# Fitting a Nanobody to the Helices of an HPt Domain

A histidine stands on one helix of our binding site, the kind of residue HPt domains use to relay phosphate. The target is an HPt domain-containing protein from Thiocapsa, possibly just one domain of it, and the binder is a nanobody. Every structure and outcome here is computed, and none is measured in a laboratory.

Target sequence: MSVSNHISNKQIIDERVLQDIRDLMEADFPGLVERFIVDAGSLLDEIEDALAQDDAGRVHRAAHTLKASSASLGASALSECAKAFETMGRSGHLDGAADQFATAREQYRLVTELLEQRLRDAHPNIPSQD

Starting nanobody: QVQLQESGGGLVQAGGSLRLSCAASGRTIDDYNMGWYRQAPGKERELVATIIFGDLTYYADSVRGRFTIARDNAKNTVYLQMNSLNPEDTAVYYCNARGLDDDSTEVKDYWGQGTQVTVSS

This is the structural model for those sequences.
């Protein structure tokens, strides 16, 4: 099988991983998901800005965090995107980063959509949204 | 791949404090969600505290407000500060690292050997 077909078939969400963290966190799971969505979006914004500034150190640090948080929720494809940015940032070789970023942003959108659906399905009463 | 070694357990009087340490080697703790679990005789292993997404901390209800998890990336070490201990905290405490290894797409758990904490009345 070609490498690109294998990589493109990675799950948006690995349901076994997501269920494991849901079972572990119980009532804290909705808050964890909401925090992830906000933080992952901010980390992608930081990667974008760091790429524009040719700042490999910032790319590395933001990507490292995004990789870890994505993996913990089972967002395997997004985590792989983050791993690629982490490698580029660590090496200082940012060639090809723009195409990689478009892919990462699309994966973030897909992950967010799925996670928000899960929040709606399992939503507890949230005390405050102000 | 990552190896975890707990230390700092022991015997302490009720109301006392202990600090557990979990030294990691082979991989940086930055790659993992780090946590502490405990298992009392005849009970299932249960989550005590975890650091998720690098800086979010979550605690079991039974320890919230008494225990604090923290990490020191420079020493590649995670700590559990345990205050106001009571006999129900008596257990073997295990360090856990959950995350991806290099070139893996599979989330894995790594465990230390455990350290005994005994709280006397």
């Amino acid at each position: 099988m070609s490498v690109s077909n294998h990589i493109s078939n990675k799950q948006i969400i690995d349901e076994r991983v997501l269920q494991d963290i849901r079972d572990l966190m119980e009532a804290d799971f909705p808050g964890l998901v909401e925090r992830f969505i906000v933080d992952a979006g901010s980390l992608l914004d930081e990667i974008e800005d760091a790429l524009a500034q040719d700042d490999a150190g910032r790319v590395h640090r933001a990507a490292h965090t995004l990789k870890a948080s994505s993996a913990s929720l089972g967002a395997s494809a997004l985590s792989e995107c983050a791993k690629a940015f982490e490698t580029m940032g660590r090496s200082g070789h940012l060639d090809g980063a723009a195409d990689q970023f478009a892919t990462a942003r699309e994966q973030y959108r897909l992950v967010t959509e799925l996670l928000e659906q899960r929040l709606r399905d399992a939503h507890p009463n949230i005390p405050s949204q102000d | 791949q990552v190896q975890l070694q707990e230390s700092g357990g022991g015997l302490v009087q009720a109301g006392g404090s202990l600090r557990l340490s979990c030294a990691a080697s082979g991989r940086t703790i930055d790659d993992y969600n780090m946590g502490w679990y405990r298992q009392a005789p005849g009970k299932e292993r249960e989550l005590v505290a975890t650091i998720i997404f690098g800086d979010l901390t979550y605690y079991a209800d039974s320890v919230r407000g008494r225990f604090t998890i923290a990490r020191d990336n420079a020493k590649n070490t995670v700590y559990l500060q345990m205050n106001s201990l009571n006999p129900e905290d008596t257990a073997v405490y295990y360090c856990n690292a959950r995350g991806l290894d290099d070139d893996s797409t599979e989330v894995k758990d790594y465990w230390g050997q455990g350290t005994q904490v005994t709280v006397s009345s």

Numbering runs sequentially along each chain, without an antibody scheme. Each design is compared with the baseline, the best design so far.

## Design 1: I52L

Problem: Binder Ile52, in CDR2, packs against target Met25 and Leu32. Is predicted binding stronger or weaker with I52L?

Solution: Much weaker, so the baseline stays. Leucine keeps Leu32 but loses Met25, and binder Tyr37 leaves target Leu24. Moving the side chain's branch point seems to loosen the packing in this setting.

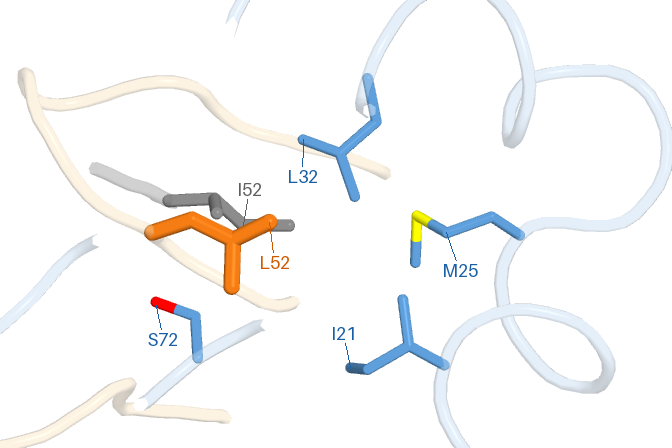
I52L near target Ile21, Met25, Leu32 and Ser72, with the old side chain gray, the new one orange and target residues blue. These views use one predicted model apiece and draw its polar contacts as dashes; a bond that most other predictions lack is treated as absent in the text.

## Design 2: F53Y+D55F+D102T

Problem: Binder Phe53, in CDR2, rests on target Leu32, Phe36, Ser69 and Leu73. Binder Asp55 (CDR2) and Asp102 (CDR3) have no steady partners. Do we expect F53Y+D55F+D102T to enhance affinity, reduce it or leave it alone?

Solution: To reduce it sharply, and we discard it. No reliable pose emerges, so we have no contacts to read and cannot blame any one mutation.

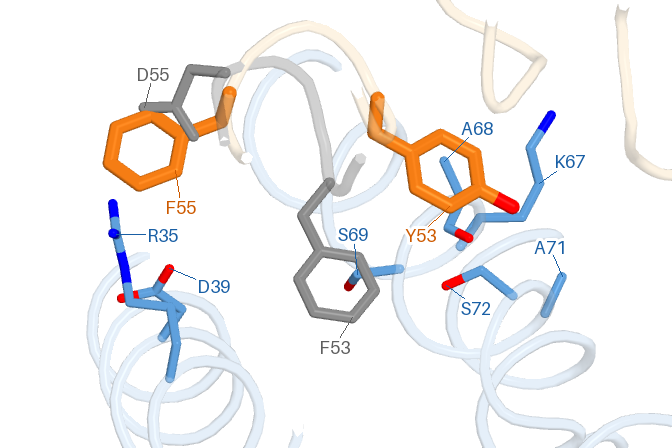
F53Y and D55F laid onto the baseline pose, near target Arg35, Asp39, Ala68 and Ser69.

## Design 3: V107L

Problem: Binder Val107, in CDR3, touches target Val17 and Ala71. Does V107L compromise predicted binding?

Solution: No, it strengthens it, giving a new baseline. Leucine packs on target Ala71 and Ser72, and binder Asp31 gains a hydrogen bond to target His64. Leucine's reach and shape probably suit this surface of small residues.

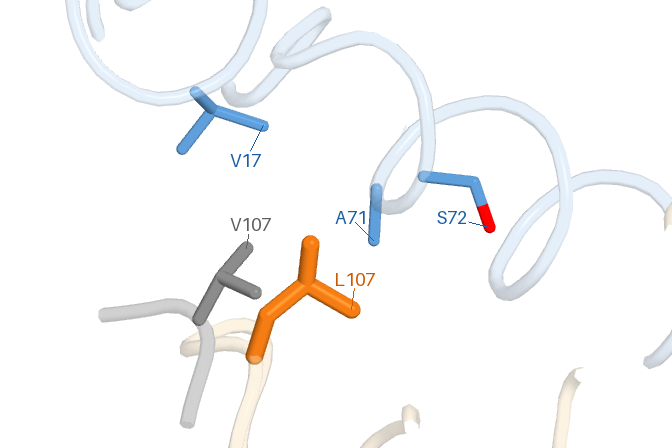
V107L beside target Val17, Ala71 and Ser72.

## Design 4: F53W+Y58G+R98L

Problem: Binder Phe53 covers its largely hydrophobic patch. Binder Tyr58, in CDR2, lies against target Met25, Asp28 and Leu32, hydrogen-bonding to the Leu32 backbone, while CDR3's Arg98 grazes target Leu24. Does F53W+Y58G+R98L bind more strongly or more weakly in prediction?

Solution: More strongly, and all three carry forward. The pose shifts. Trp53 spans target Leu32, Arg35, Phe36, Ala68 and Ser69 and hydrogen-bonds to Asp39. Gly58 makes little contact, and Leu98 meets target Val17. Binder Asn33 now hydrogen-bonds to the target's Ala68 backbone, and binder Tyr37 to target Asp20. Tryptophan's broad ring and NH donor plausibly help, but the credit belongs to the set.

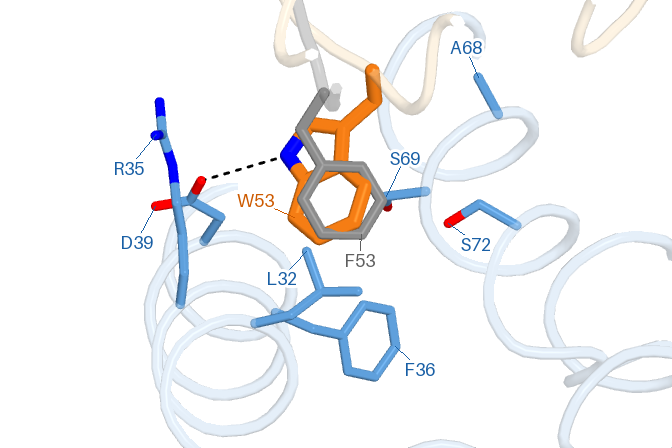
F53W among target Leu32, Arg35, Phe36, Asp39, Ala68 and Ser69.

## Design 5: I52V+D101W+L107V

Problem: Binder Ile52 touches target Leu32, the backbone of CDR3's Asp101 hydrogen-bonds to target Lys83, and binder Leu107 now covers target Ala71, Gly74 and Ser76. Is I52V+D101W+L107V predicted to be affinity-enhancing, affinity-reducing or neutral?

Solution: Strongly affinity-reducing, so we drop it. In a shifted pose, Val52 keeps Leu32, Trp101 finds no steady partner and Val107 only brushes target Arg16 and Val17. The binder's Asn33 and Tyr37 bonds vanish. Shortening residue 107 may contribute, as Design 3 suggests.

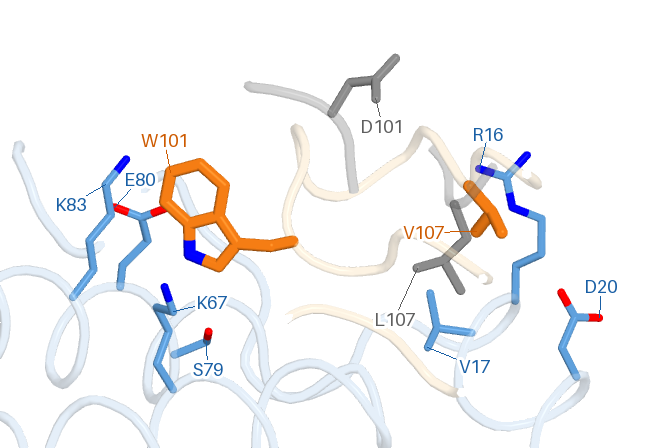
L107V and D101W near target Arg16, Val17 and Lys83, with the old binder laid onto the new pose.

## Design 6: N33I

Problem: Binder Asn33, in CDR1, hydrogen-bonds to the target's Ala68 backbone. Does N33I compromise modelled binding?

Solution: Yes, severely, and asparagine stays. Isoleucine packs on target Ser72, the pose moves, and binder Tyr37 and Trp53 lose their hydrogen bonds. A hydrocarbon side chain cannot replace the amide's bond, which probably helps position the nanobody.

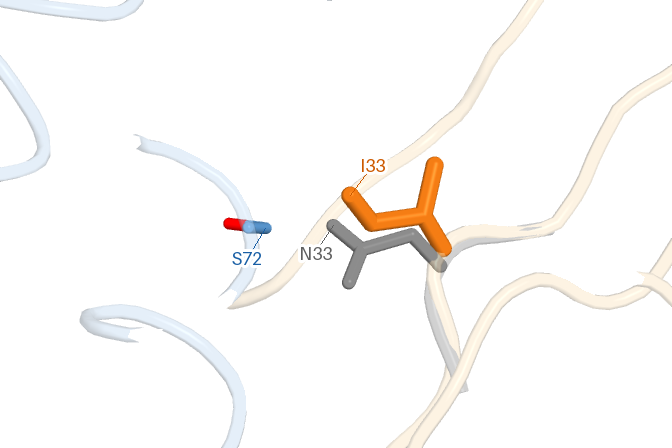
N33I beside target Ser72, with the old binder laid onto the new pose.

## Design 7: I52Y

Problem: Binder Ile52 contacts target Leu32. Should we expect stronger or weaker binding from I52Y?

Solution: Far weaker, so the baseline holds. Tyrosine reaches target Ile21, Met25 and Leu32, but the binder loses the Asn33 bond to Ala68 and the Tyr37 bond to Asp20. The ring apparently gains its contacts at its neighbors' expense.

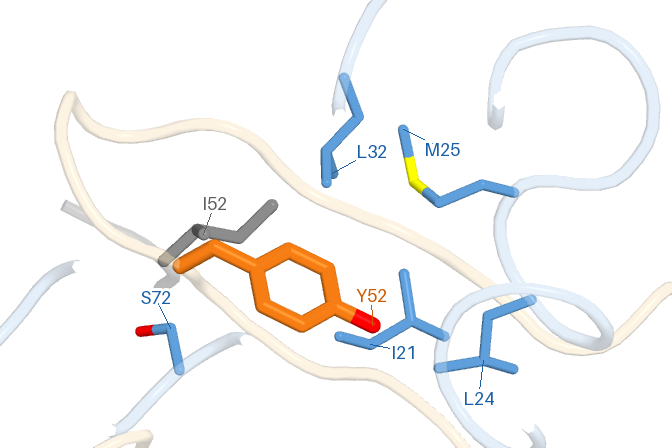
I52Y among target Ile21, Leu24, Met25, Leu32 and Ser72.

## Design 8: L107I

Problem: Binder Leu107 sits on target Ala71, Gly74 and Ser76. How would you classify the predicted effect of L107I on affinity?

Solution: Affinity-reducing, and leucine stays. Isoleucine touches the same three residues, yet binder Asn33 switches to the target's Ser72 backbone and binder Tyr37 releases Asp20. Branching nearer the backbone may alter how the loop sits.

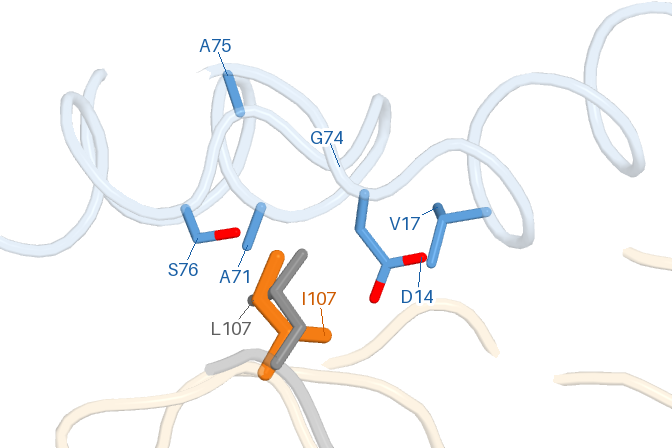
L107I against target Ala71, Gly74 and Ser76.

## Design 9: D31M+N33L+D102W

Problem: Binder Asp31, in CDR1, grazes target Lys67, binder Asn33 bonds to target Ala68, and binder Asp102 forms a salt bridge with target Lys83. Is predicted binding compromised by D31M+N33L+D102W?

Solution: Yes, badly, and we discard it. No trustworthy pose is found. Replacing three polar groups with hydrophobic ones likely suits this lysine-bearing surface poorly, though we cannot separate their effects.

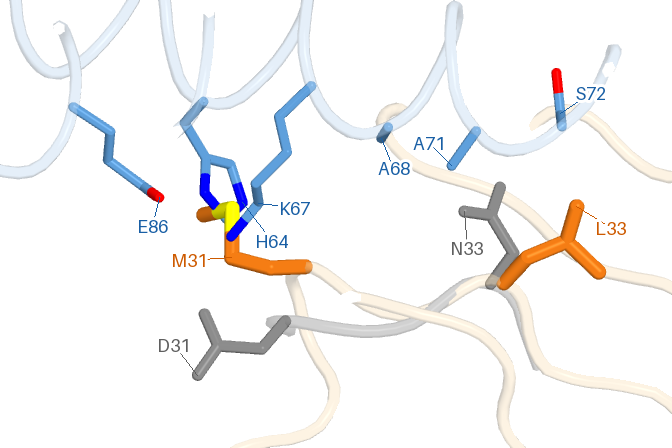
N33L and D31M laid onto the baseline pose, near target His64, Lys67, Ala68 and Ser72.

## Design 10: I52L

Problem: Binder Ile52 still packs on target Leu32. On the present baseline, does I52L make predicted binding stronger or weaker?

Solution: Stronger, and it becomes the baseline. Leucine only lightly touches target Ile21, Leu32, Ala68 and Ser72, so contacts do not explain the gain. Why the reversal from Design 1? Presumably the intervening mutations and shifted pose change what fits here.

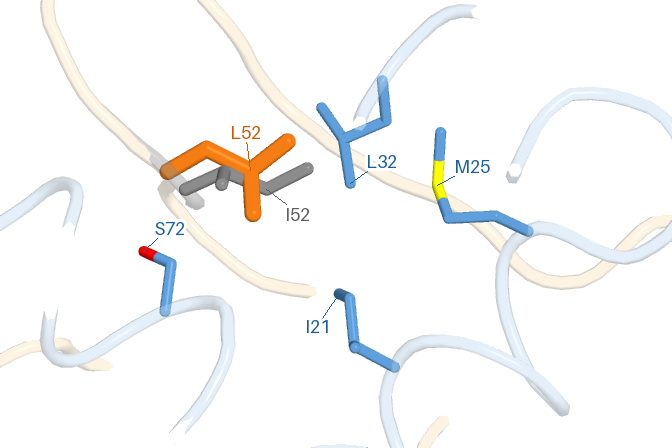
I52L near target Ile21, Met25, Leu32 and Ser72.

## Design 11: L107F

Problem: Binder Leu107 keeps its place on target Ala71, Gly74 and Ser76. Is L107F expected to enhance affinity, reduce it or be neutral?

Solution: To reduce it greatly, so we keep leucine. Phenylalanine adds target Asp14 and Val17, but the binder's Asn33 bond to Ala68 and Tyr37 bond to Asp20 break. The ring may be too bulky for the existing fit.

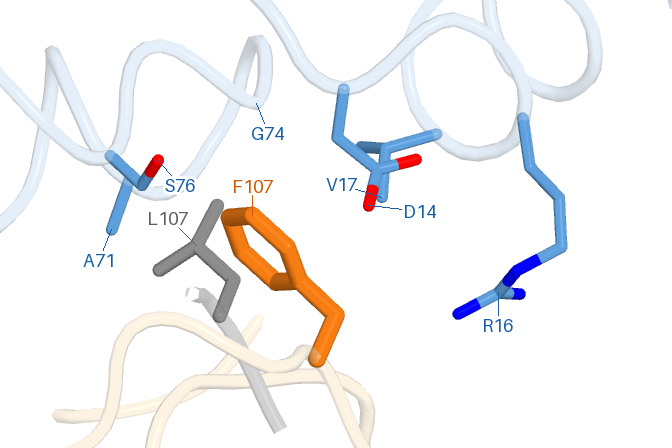
L107F among target Asp14, Val17, Ala71, Gly74 and Ser76.

## Design 12: D31F+L52F+D101R

Problem: Binder Asp31 now forms a salt bridge with target Lys67, though close to the like-charged Glu86. Binder Leu52 makes its light contacts, and binder Asp101 skims target Lys83. Does D31F+L52F+D101R compromise computed binding?

Solution: Yes, heavily, and none carries forward. The pose shifts, with Phe31 on target His64 and Thr65, Phe52 on target Ile21, Met25 and Leu32, and Arg101 unpartnered. The salt bridge goes, as do the binder's bonds to Ala68 and Asp20. The ring at 52 recalls Design 7, but any of the three could contribute.

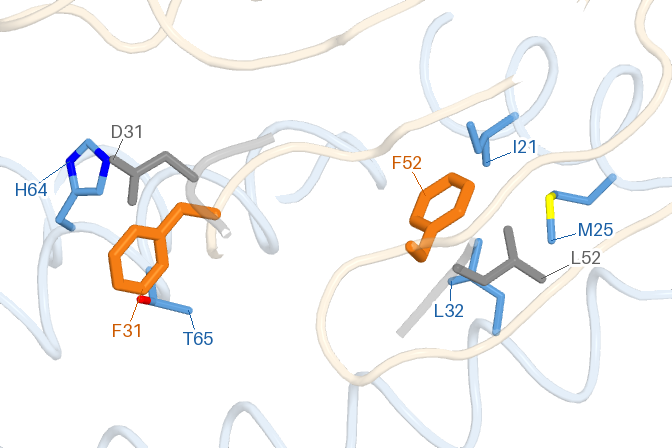
L52F and D31F near target Ile21, Met25, Leu32, His64 and Thr65, with the old binder laid onto the new pose.

## Design 13: L107M

Problem: Binder Leu107 covers target Ala71, Gly74 and Ser76. Is modelled binding stronger or weaker with L107M?

Solution: Much weaker, leaving the baseline unchanged. Methionine touches target Val17 and Ala71, and binder Tyr37 loses Asp20. A flexible, unbranched chain may seat the loop less firmly.

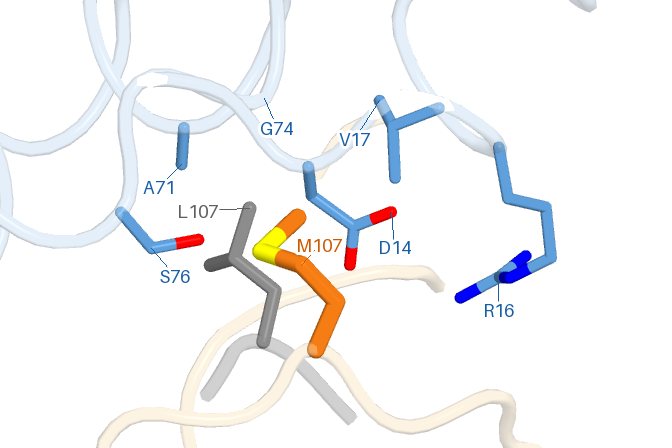
L107M near target Val17, Ala71, Gly74 and Ser76.

## Design 14: D30S+Y59E+L107M

Problem: Binder Asp30, in CDR1, hydrogen-bonds to target His64, CDR2's Tyr59 brushes target Leu24, and binder Leu107 occupies its usual patch. Is D30S+Y59E+L107M predicted to enhance, reduce or preserve affinity?

Solution: To reduce it, though less than L107M alone, and we set it aside. Ser30 loses the hydrogen bond, Glu59 still brushes Leu24, and Met107 covers target Val17, Ala71, Gly74 and Ser76. That restored coverage may soften the loss.

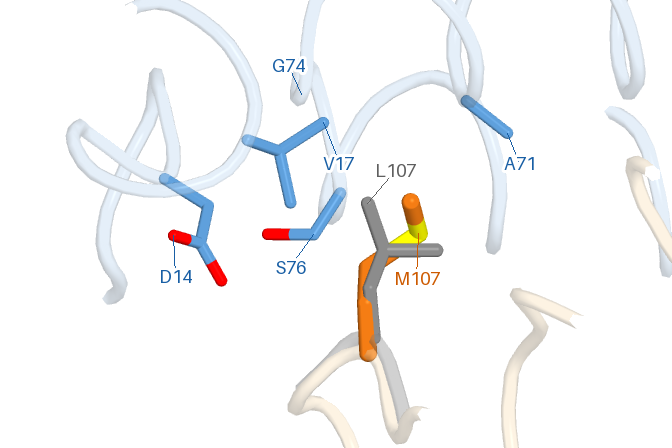
L107M beside target Asp14, Val17, Ala71, Gly74 and Ser76.

## Design 15: L56A

Problem: Binder Leu56, in CDR2, leans on target Arg35. Does L56A compromise predicted binding?

Solution: Yes, so leucine remains. Alanine scarcely reaches target Leu32 and Arg35. Binder Trp53 also loses Arg35, and the binder's bonds to Ala68 and Asp20 go. Leucine probably steadies this edge by covering the arginine's hydrocarbon stem.

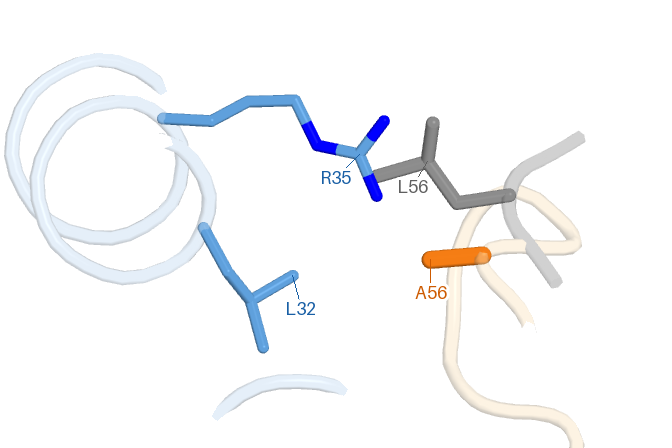
L56A near target Leu32 and Arg35.

## Design 16: W53I

Problem: Binder Trp53 spreads over target Leu32, Arg35, Phe36, Ala68, Ser69 and Ser72 and hydrogen-bonds to Asp39. Is binding predicted to be stronger or weaker with W53I?

Solution: Far weaker, and tryptophan stays. Isoleucine retains only Ala68. Hydrophobicity alone seems insufficient without the ring's breadth and hydrogen bond.

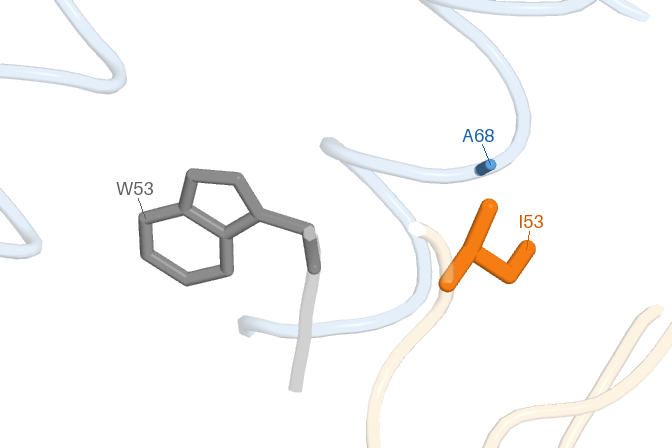
W53I beside target Ala68, with the old binder laid onto the new pose.

## What This Target Wants

Design 10 is the best overall, carrying I52L+F53W+Y58G+R98L+V107L. It is predicted to bind far better than the start, with a confidently modelled interface.

Final nanobody: QVQLQESGGGLVQAGGSLRLSCAASGRTIDDYNMGWYRQAPGKERELVATILWGDLTGYADSVRGRFTIARDNAKNTVYLQMNSLNPEDTAVYYCNALGLDDDSTELKDYWGQGTQVTVSS

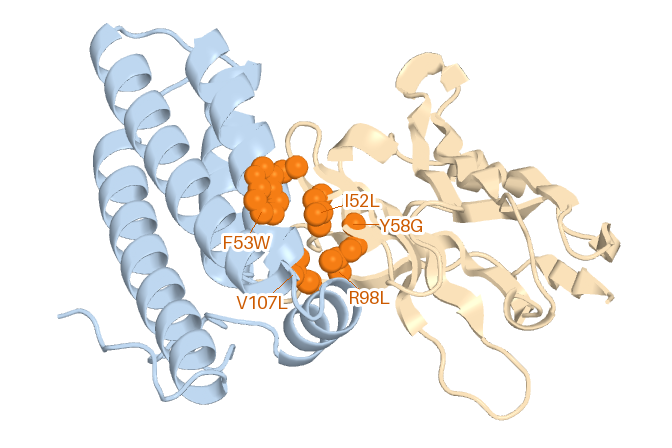
The final complex, with the target pale blue, the binder pale orange and side chains that differ from the start as orange spheres.

The predictions favor tryptophan at binder position 53, bridging two target helices and bonding to Asp39, with binder Leu56 beside it on target Arg35. They favor leucine at 107 over target Ala71, Gly74 and Ser76, and leucine at 52 in the final setting. Binder Leu98, on target Val17, and Gly58 belong to the favored design but are never tested alone.

Around this packing, the predictions favor polar partners. Binder Asn33 bonds to the target's Ala68 backbone and framework Tyr37 to target Asp20, links that many weaker designs lose. Binder Asp30 meets target His64, while binder Asp31, Asp102 and Asp109 pair with target Lys67, Lys83 and Arg16, and binder Arg64 with target Asp28.

The predictions argue against aromatic rings at binder positions 52 and 107, valine, isoleucine or methionine at 107, small side chains at 53 and 56, and a hydrophobic residue at 33. Extra local contacts tend not to pay when the surrounding hydrogen bonds are lost.